# Side-chain swaps in a nanobody against an ATP synthase delta/epsilon domain

The target is the ATP synthase F1 complex delta/epsilon subunit N-terminal domain-containing protein from the Parcubacteria group.

Target sequence: MSENNMHVSVYSLGKTLYEGTVASATLPAEDGVIGILPHHVPLMTALKSGQMAVHTETGEQTFSIAGGFAYTDGKYLVVLAD

Starting nanobody, numbered sequentially: QVQLQESGGGSVQAGGSLRLSCVASGSISSIAQTDWYRQAPGKQRELVAGIFSGGSTIYGDFVKGRFTISRDNAKNTVYLQMDSLKPEDTAVYYCAAFIQRGTGLPGVYWGHGTQVTVSS

Folding the sequences together gives this model.
């Protein structure tokens, strides 16, 4: 099965905490962990304090965030972390 | 490990119905989310439907109320009921699930796909 990628940008206080091309991401949404895959429908969600992760061809990277918001259109995922 | 298997695909005339199943097996602590994606030849994969652990659902715009995602937690099975099928729905349908296997964050797992063919 071939997989596409999406571009993820994570910002906090005007700084870029992460930017890269990933195969998937997990986010700590208020109702639990949610997953984002390439070509996802548009989605905006509030985030609670917790861990987010991105998965690339080289492995998993995790980030602690204190909350915030995320938006995806399936090509881009933007996280505005507190 | 963890495996996802789709079933229920096949051929149907326009206006018909099919029900797809995605069964998860292996070492599973919890399933955070299960999605259905589809890919037609020469097109990019697109989200059809998703169901979150709390029961909330999302659907691709093209679905327009024709499909319903549901889940049976006792069987680790997620279903996609597809009604009012159109030739444009012809594609391979894949399930993908975000599955926790222990105390860490969920990983993503994909099934192998099931063919759906809708003839006019």
């Amino acid at each position: 099965m071939s997989e596409n990628n999406m571009h993820v940008s994570v910002y906090s206080l005007g700084k870029t905490l992460y930017e890269g091309t990933v195969a998937s991401a997990t986010l700590p949404a208020e109702d639990g962990v949610i997953g984002i895959l390439p070509h996802h429908v548009p989605l905006m969600t509030a985030l609670k304090s917790g861990q987010m992760a991105v998965h690339t061809e080289t492995g998993e990277q995790t980030f602690s965030i204190a909350g915030g918001f995320a938006y995806t259109d399936g090509k881009y995922l933007v996280v505005l972390a507190d | 490990q963890v495996q996802l298997q789709e079933s229920g695909g096949g051929s149907v005339q326009a206006g018909g119905s099919l029900r797809l199943s995605c069964v998860a097996s292996g070492s599973i602590s919890s399933i955070a989310q299960t999605d259905w994606y589809r890919q037609a030849p020469g097109k990019q994969r697109e989200l059809v439907a998703g169901i979150f652990s709390g029961g909330s659902t999302i659907y691709g715009d093209f679905v327009k109320g024709r499909f319903t995602i549901s889940r049976d937690n006792a069987k680790n099975t997620v279903y996609l009921q597809m009604d009012s099928l159109k030739p444009e729905d012809t594609a391979v349908y894949y399930c993908a699930a975000f599955i926790q296997r222990g105390t860490g964050l969920p990983g993503v797992y994909w099934g192998h796909g099931t063919q759906v063919t809708v003839s006019s």

Every structure and binding effect here is a computed prediction, and none has been measured.

## 1. F98Y, L105V

In the starting design, our baseline, CDR3 residues Phe98 and Leu105 rest on target Thr26, Gly35 and Leu37, and on target Gln51, respectively. Together, F98Y and L105V severely compromise predicted affinity. No reliable pose emerges, so neither the added hydroxyl nor the shorter chain can be singled out.

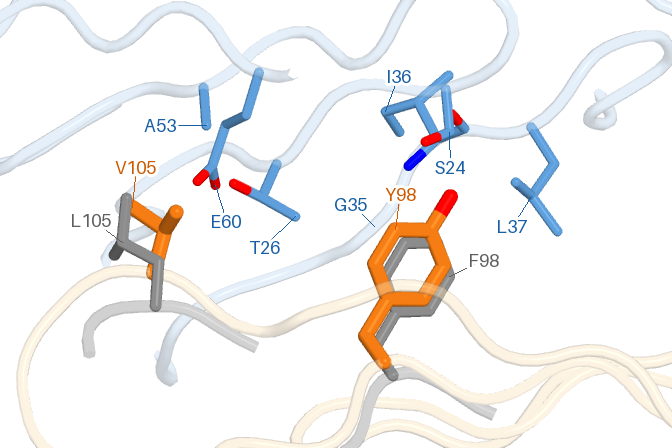
F98Y and L105V near target Gly35, Leu37 and Ala53, with old side chains gray, new ones orange and target residues blue. Each close-up shows one of several predicted models, with close polar atoms joined by dashes; some don't hold up in repeat predictions, and the text doesn't count them.

## 2. D35E, L105P

CDR1's Asp35 grazes target Leu37, while Leu105 meets target Gln51. Swap in D35E and L105P and the expected binding is far weaker. Glu35 makes only glancing contacts, and Pro105 trades Gln51 for target Ala53 and Thr62. Proline may constrain the loop unfavorably.

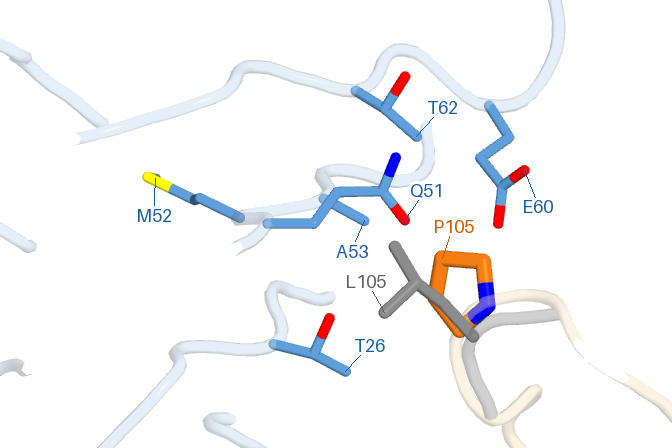
L105P with target Gln51, Ala53 and Thr62.

## 3. A32W, F52W, Y59I

Ala32 in CDR1 brushes target Val33. In CDR2, Phe52 lies against target Ile34 and Tyr59 skims target Val41. With A32W, F52W and Y59I in place, the target is predicted to be engaged worse. Trp32 and Trp52 settle on Val33 and Ile34, but binder Ile59, Leu105 and Pro106 lose their contacts. The bulky rings may displace CDR3.

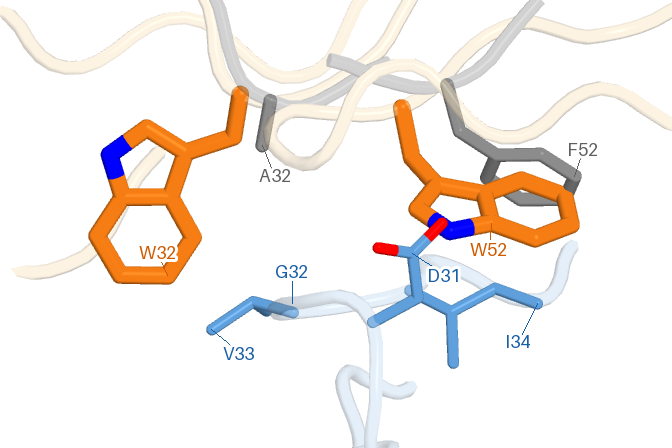
A32W and F52W beside target Val33 and Ile34.

## 4. A32I, P106L

Binder Ala32 and Pro106 both meet target Val33, the alanine only lightly. Introducing A32I and P106L sharply lowers modelled affinity. The binder's placement becomes uncertain; crowding or the loss of proline's rigidity could be responsible.

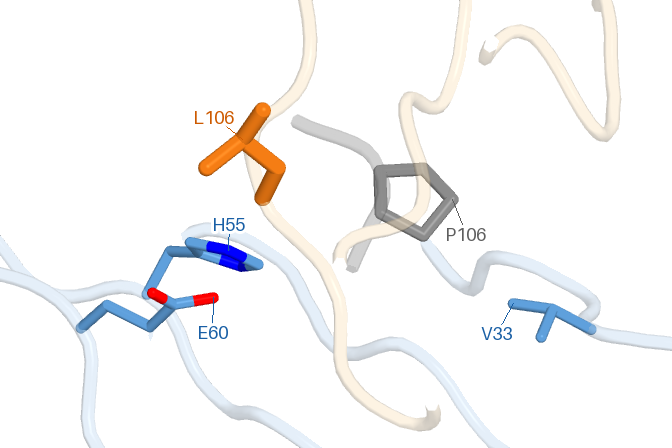
P106L overlaid on the baseline pose, with target Val33, His55 and Glu60.

## 5. D35W, Y59W, A96S

Binder Asp35 and Ala96 just reach target Leu37, as Tyr59 does target Val41. Swap in D35W, Y59W and A96S and you get a much weaker predicted binder. There is no dependable pose to inspect, though a light contact need not mean there is room for tryptophan.

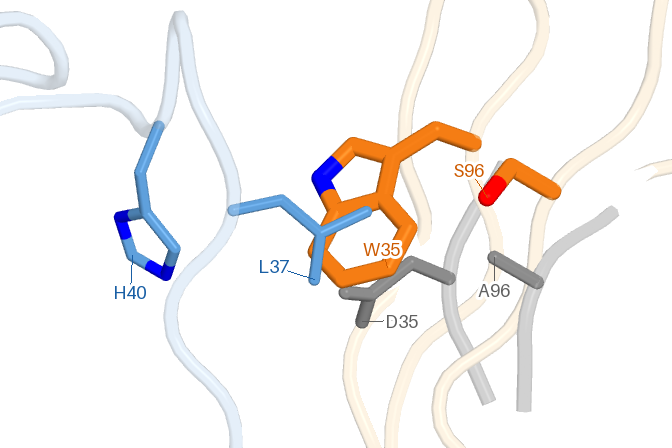
D35W and A96S near target Leu37 and His40.

## 6. Y59R, L105K

Tyr59 sits at the edge of target Val41, and Leu105 against target Gln51. With Y59R and L105K, computed binding is far worse. No convincing complex forms, and these long cations may be poor substitutes for a ring and a compact hydrophobe.

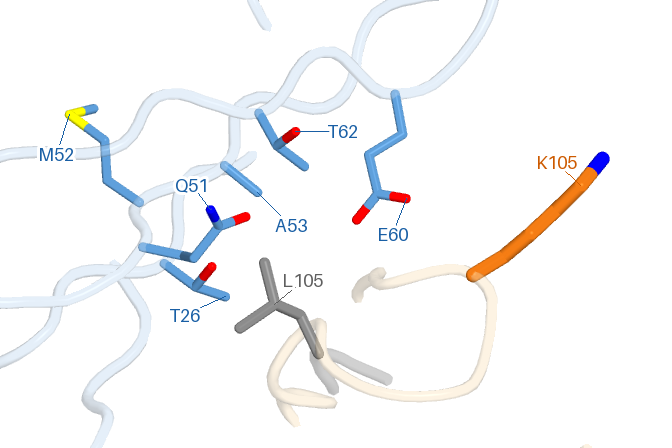
L105K overlaid on the baseline pose, with target Gln51, Glu60 and Thr62.

## 7. F52L, G54S, F98W

Phe52 covers target Ile34, Gly54 in CDR2 has no steady partner, and Phe98 spans target Thr26, Gly35 and Leu37. F52L, G54S and F98W leave predicted affinity about the same, so the baseline stays. Leu52 still covers Ile34, Ser54 brushes target Asp31, and Trp98 exchanges Thr26 for target Ile36. Similar hydrophobic coverage probably explains the tie.

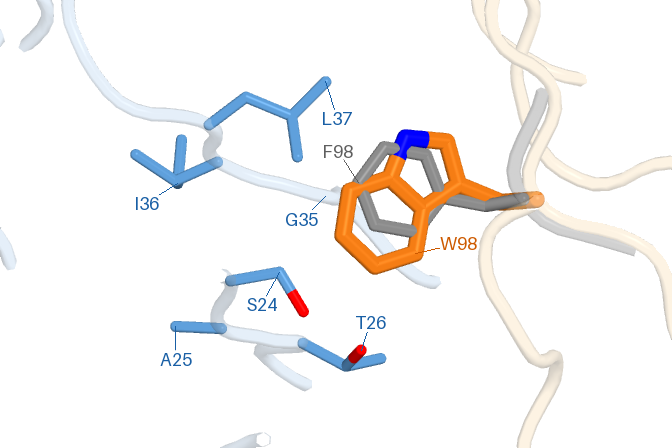
F98W over target Gly35, Ile36 and Leu37.

## 8. Y59T, F98Y, P106Y

Tyr59 skims target Val41, Phe98 lies by target Gly35 and Leu37, and Pro106 touches target Val33. Swap in Y59T, F98Y and P106Y and expected binding falls steeply. The pose is unresolved. Tyr98 also appears in mutant 1, suggesting an unwelcome hydroxyl, but it never comes alone.

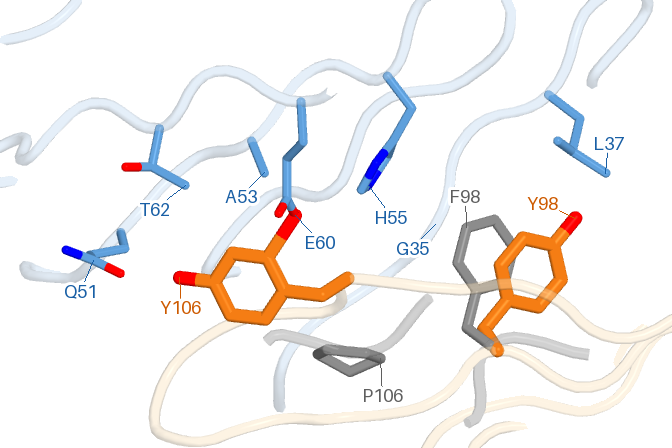
F98Y and P106Y with target Gly35, Leu37 and His55.

## 9. I58N, L105S

CDR2's Ile58 lightly contacts target His40 and Val41, and Leu105 leans on target Gln51. With I58N and L105S, the target is engaged far worse in the prediction. Asn58 keeps the light contacts, while Ser105 hydrogen-bonds to target Glu60 instead. That bond apparently cannot repay the lost hydrophobic surface.

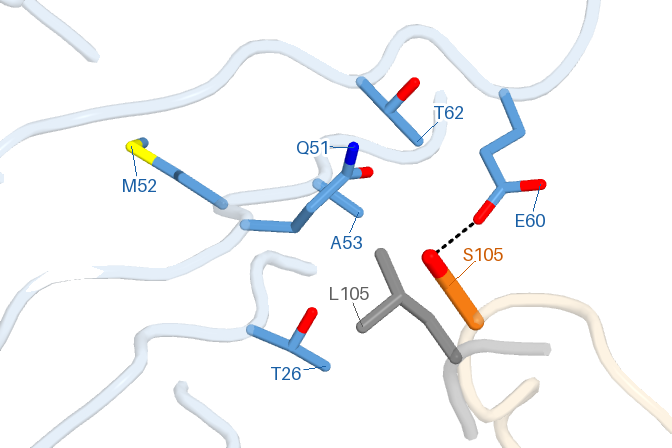
L105S with target Gln51 and Glu60.

## 10. S53M, G54N

Neither Ser53 nor Gly54 in CDR2 touches the target steadily. Introducing S53M and G54N improves predicted affinity, making this the new baseline. Met53 finds no partner, Asn54 grazes target Asp31, and framework Tyr37 gains a hydrogen bond to the backbone of target Pro38. The benefit may come partly from better overall seating.

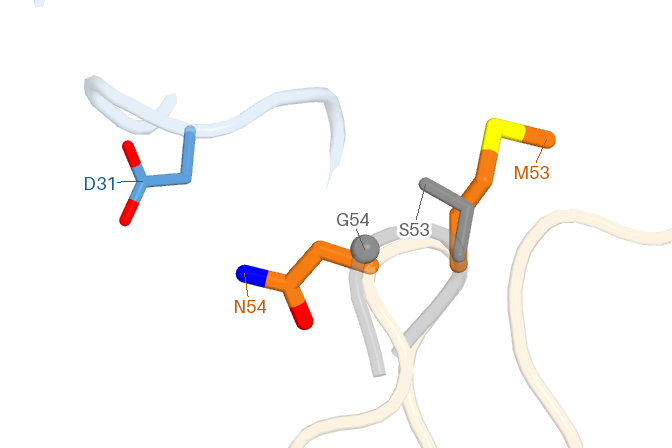
S53M and G54N near target Asp31.

## 11. Q33N, F98W

CDR1's Gln33 lies against target Gly35 and hydrogen-bonds to its backbone; Phe98 covers target Thr26, Gly35 and Leu37. Swap in Q33N and F98W and the binder is predicted to be stronger, so both carry forward. Asn33 keeps the bond, and Trp98 extends onto target Ser24, Ala25 and Ile36. Since Trp98 brings no net gain in mutant 7, the shorter amide may matter.

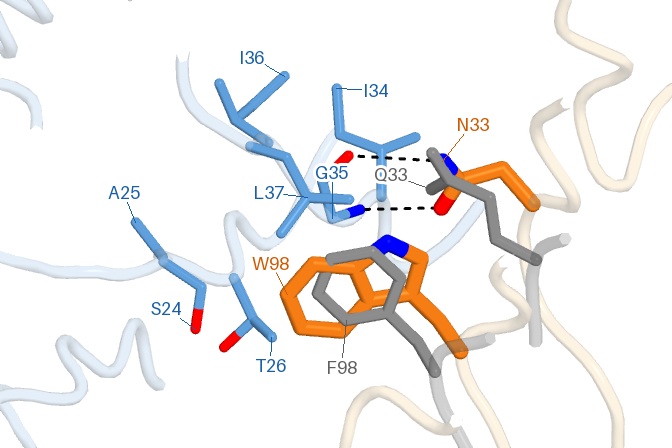
Q33N and F98W along target Ser24 to Thr26 and Ile34 to Leu37.

## 12. F52M, M53A

Phe52 rests on target Ile34, while Met53 has no regular contact. With F52M and M53A, modelled binding is worse than the baseline's. Met52 still reaches Ile34 and Ala53 remains unpaired, so the contacts don't explain the drop.

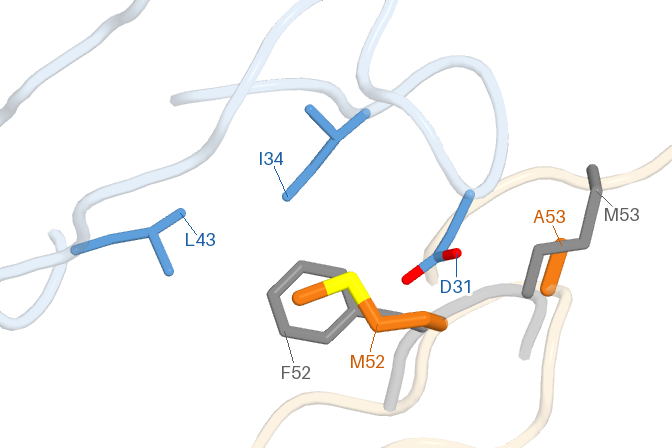
F52M and M53A with target Asp31, Ile34 and Leu43.

## 13. Y59W, L105F, V108L

Tyr59 brushes target Val41, Leu105 meets target Gln51, and CDR3's Val108 touches target Leu37. Y59W, L105F and V108L compromise predicted affinity. Trp59 and Leu108 keep their partners, and Phe105 adds target Thr26 and Ala53. However, binder Tyr37 loses its backbone bond and Trp98 leaves target Ala25 and Ile36, suggesting that the extra bulk shifts the binder.

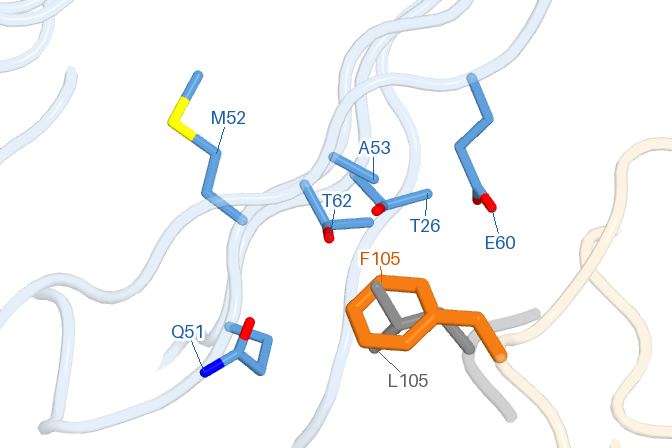
L105F with target Thr26, Gln51 and Ala53.

## 14. N33Q, N54G, G102S

Asn33 bonds to the backbone of target Gly35, Asn54 now hydrogen-bonds to target Asp31, and CDR3's Gly102 has no steady contact. Swap in N33Q, N54G and G102S and the binder is expected to be far weaker. No trustworthy pose results. The asparagines may be valuable, but replacing Gly102 could also strain the loop.

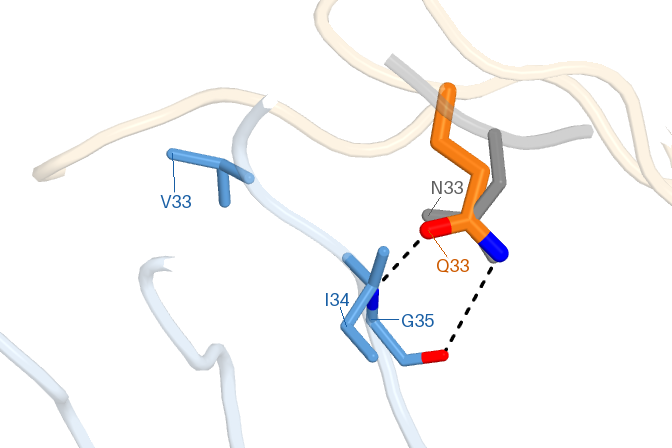
N33Q beside target Val33, Ile34 and Gly35.

## 15. M53S, W98F, G107N

Met53 and CDR3's Gly107 lack steady partners, while Trp98 spans target Ser24 to Thr26 and Gly35 to Leu37. With M53S, W98F and G107N, predicted binding is better, and this becomes the baseline. Asn107 lies against target His55 and hydrogen-bonds to it, and Leu105 adds target Thr62. These gains plausibly outweigh Phe98's smaller footprint and the loss of Asn54's bond to target Asp31, which Ser53 now brushes.

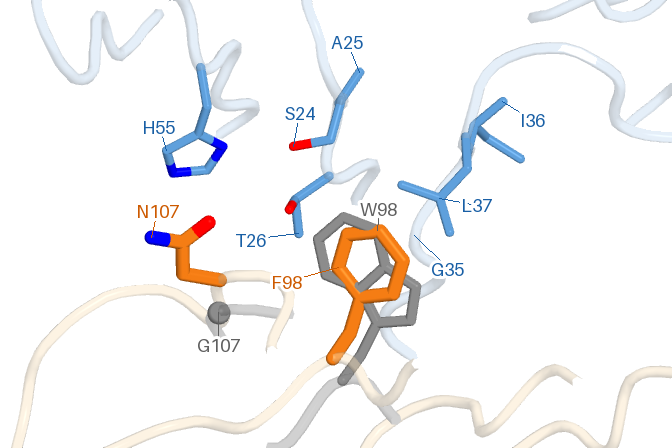
W98F and G107N with target Gly35, Leu37 and His55.

## 16. F98S, N107Y

Phe98 covers target Ser24 and Gly35 to Leu37, and Asn107 bonds to target His55. Introducing F98S and N107Y greatly reduces computed affinity. The binder has no well-defined position, probably because both a central ring and a polar anchor are gone.

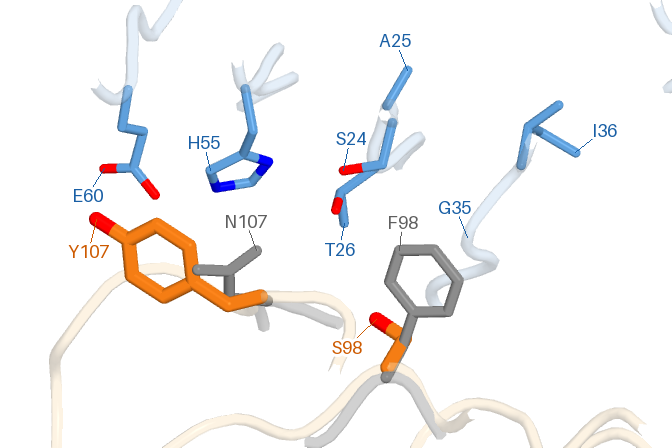
F98S and N107Y overlaid on the baseline pose, with target Gly35, Ile36 and His55.

## 17. Y59K, F98W, L105I

Tyr59 grazes target Val41, Phe98 covers target Ser24 and Gly35 to Leu37, and Leu105 meets target Gln51 and Thr62. Swap in Y59K, F98W and L105I and you get a weaker predicted binder. Lys59 still grazes Val41, Trp98 adds target Ala25, and Ile105 adds target Thr26 and Ala53. The contacts offer no clear reason for the loss.

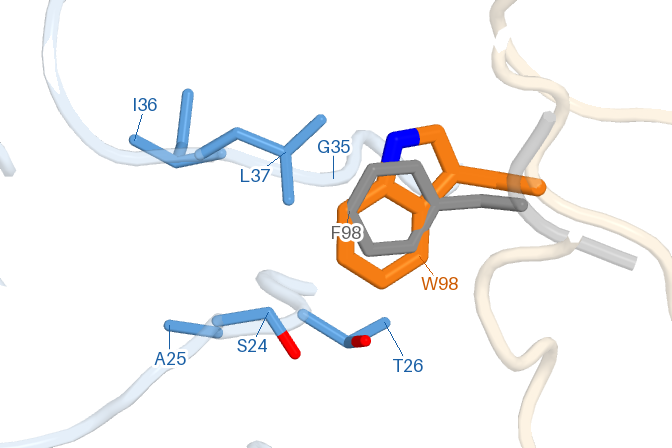
F98W with target Ser24, Ala25 and Gly35 to Leu37.

## What the predictions favor

The best design is mutant 15, predicted to bind far better than the start, with a confidently modelled interface. Its net swaps are Q33N, G54N and G107N.

Final sequence: QVQLQESGGGSVQAGGSLRLSCVASGSISSIANTDWYRQAPGKQRELVAGIFSNGSTIYGDFVKGRFTISRDNAKNTVYLQMDSLKPEDTAVYYCAAFIQRGTGLPNVYWGHGTQVTVSS

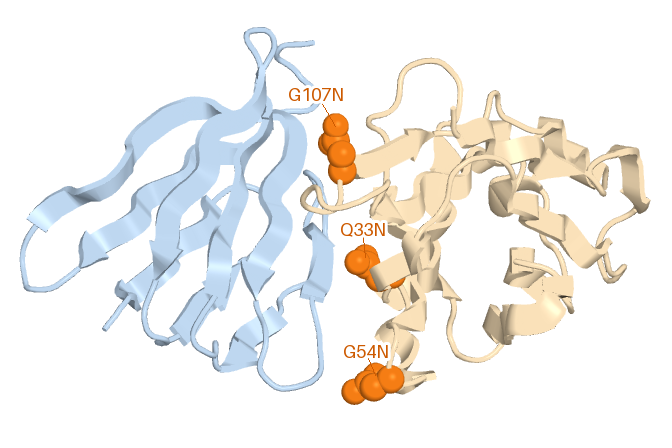
The final complex, with the target pale blue, the binder pale orange and side chains that differ from the start as orange spheres.

The predictions favor hydrophobic cover for the target's stretch from Val33 to Val41. Binder Tyr37, Phe98, Val108 and Trp110 surround target Leu37, while Pro106 and Phe52 cover target Val33 and Ile34. Binder Leu47 and Ile58 meet target Val41, and Gln44 touches target His39. Position 98 seems to need a large hydrophobic ring, either phenylalanine or tryptophan.

They also favor neutral hydrogen-bonding groups: binder Asn33 and Tyr37 for the backbone of target Gly35 and Pro38, and Asn107 for target His55. Asn54 near target Asp31 is worth keeping, though its bond comes and goes.

Avoid tyrosine or serine at 98, and be wary of replacing binder Tyr59, Leu105 or Pro106. Every mutant that does so is predicted to bind worse, some despite added contacts. Because the swaps always come in groups, each single-position preference remains an inference.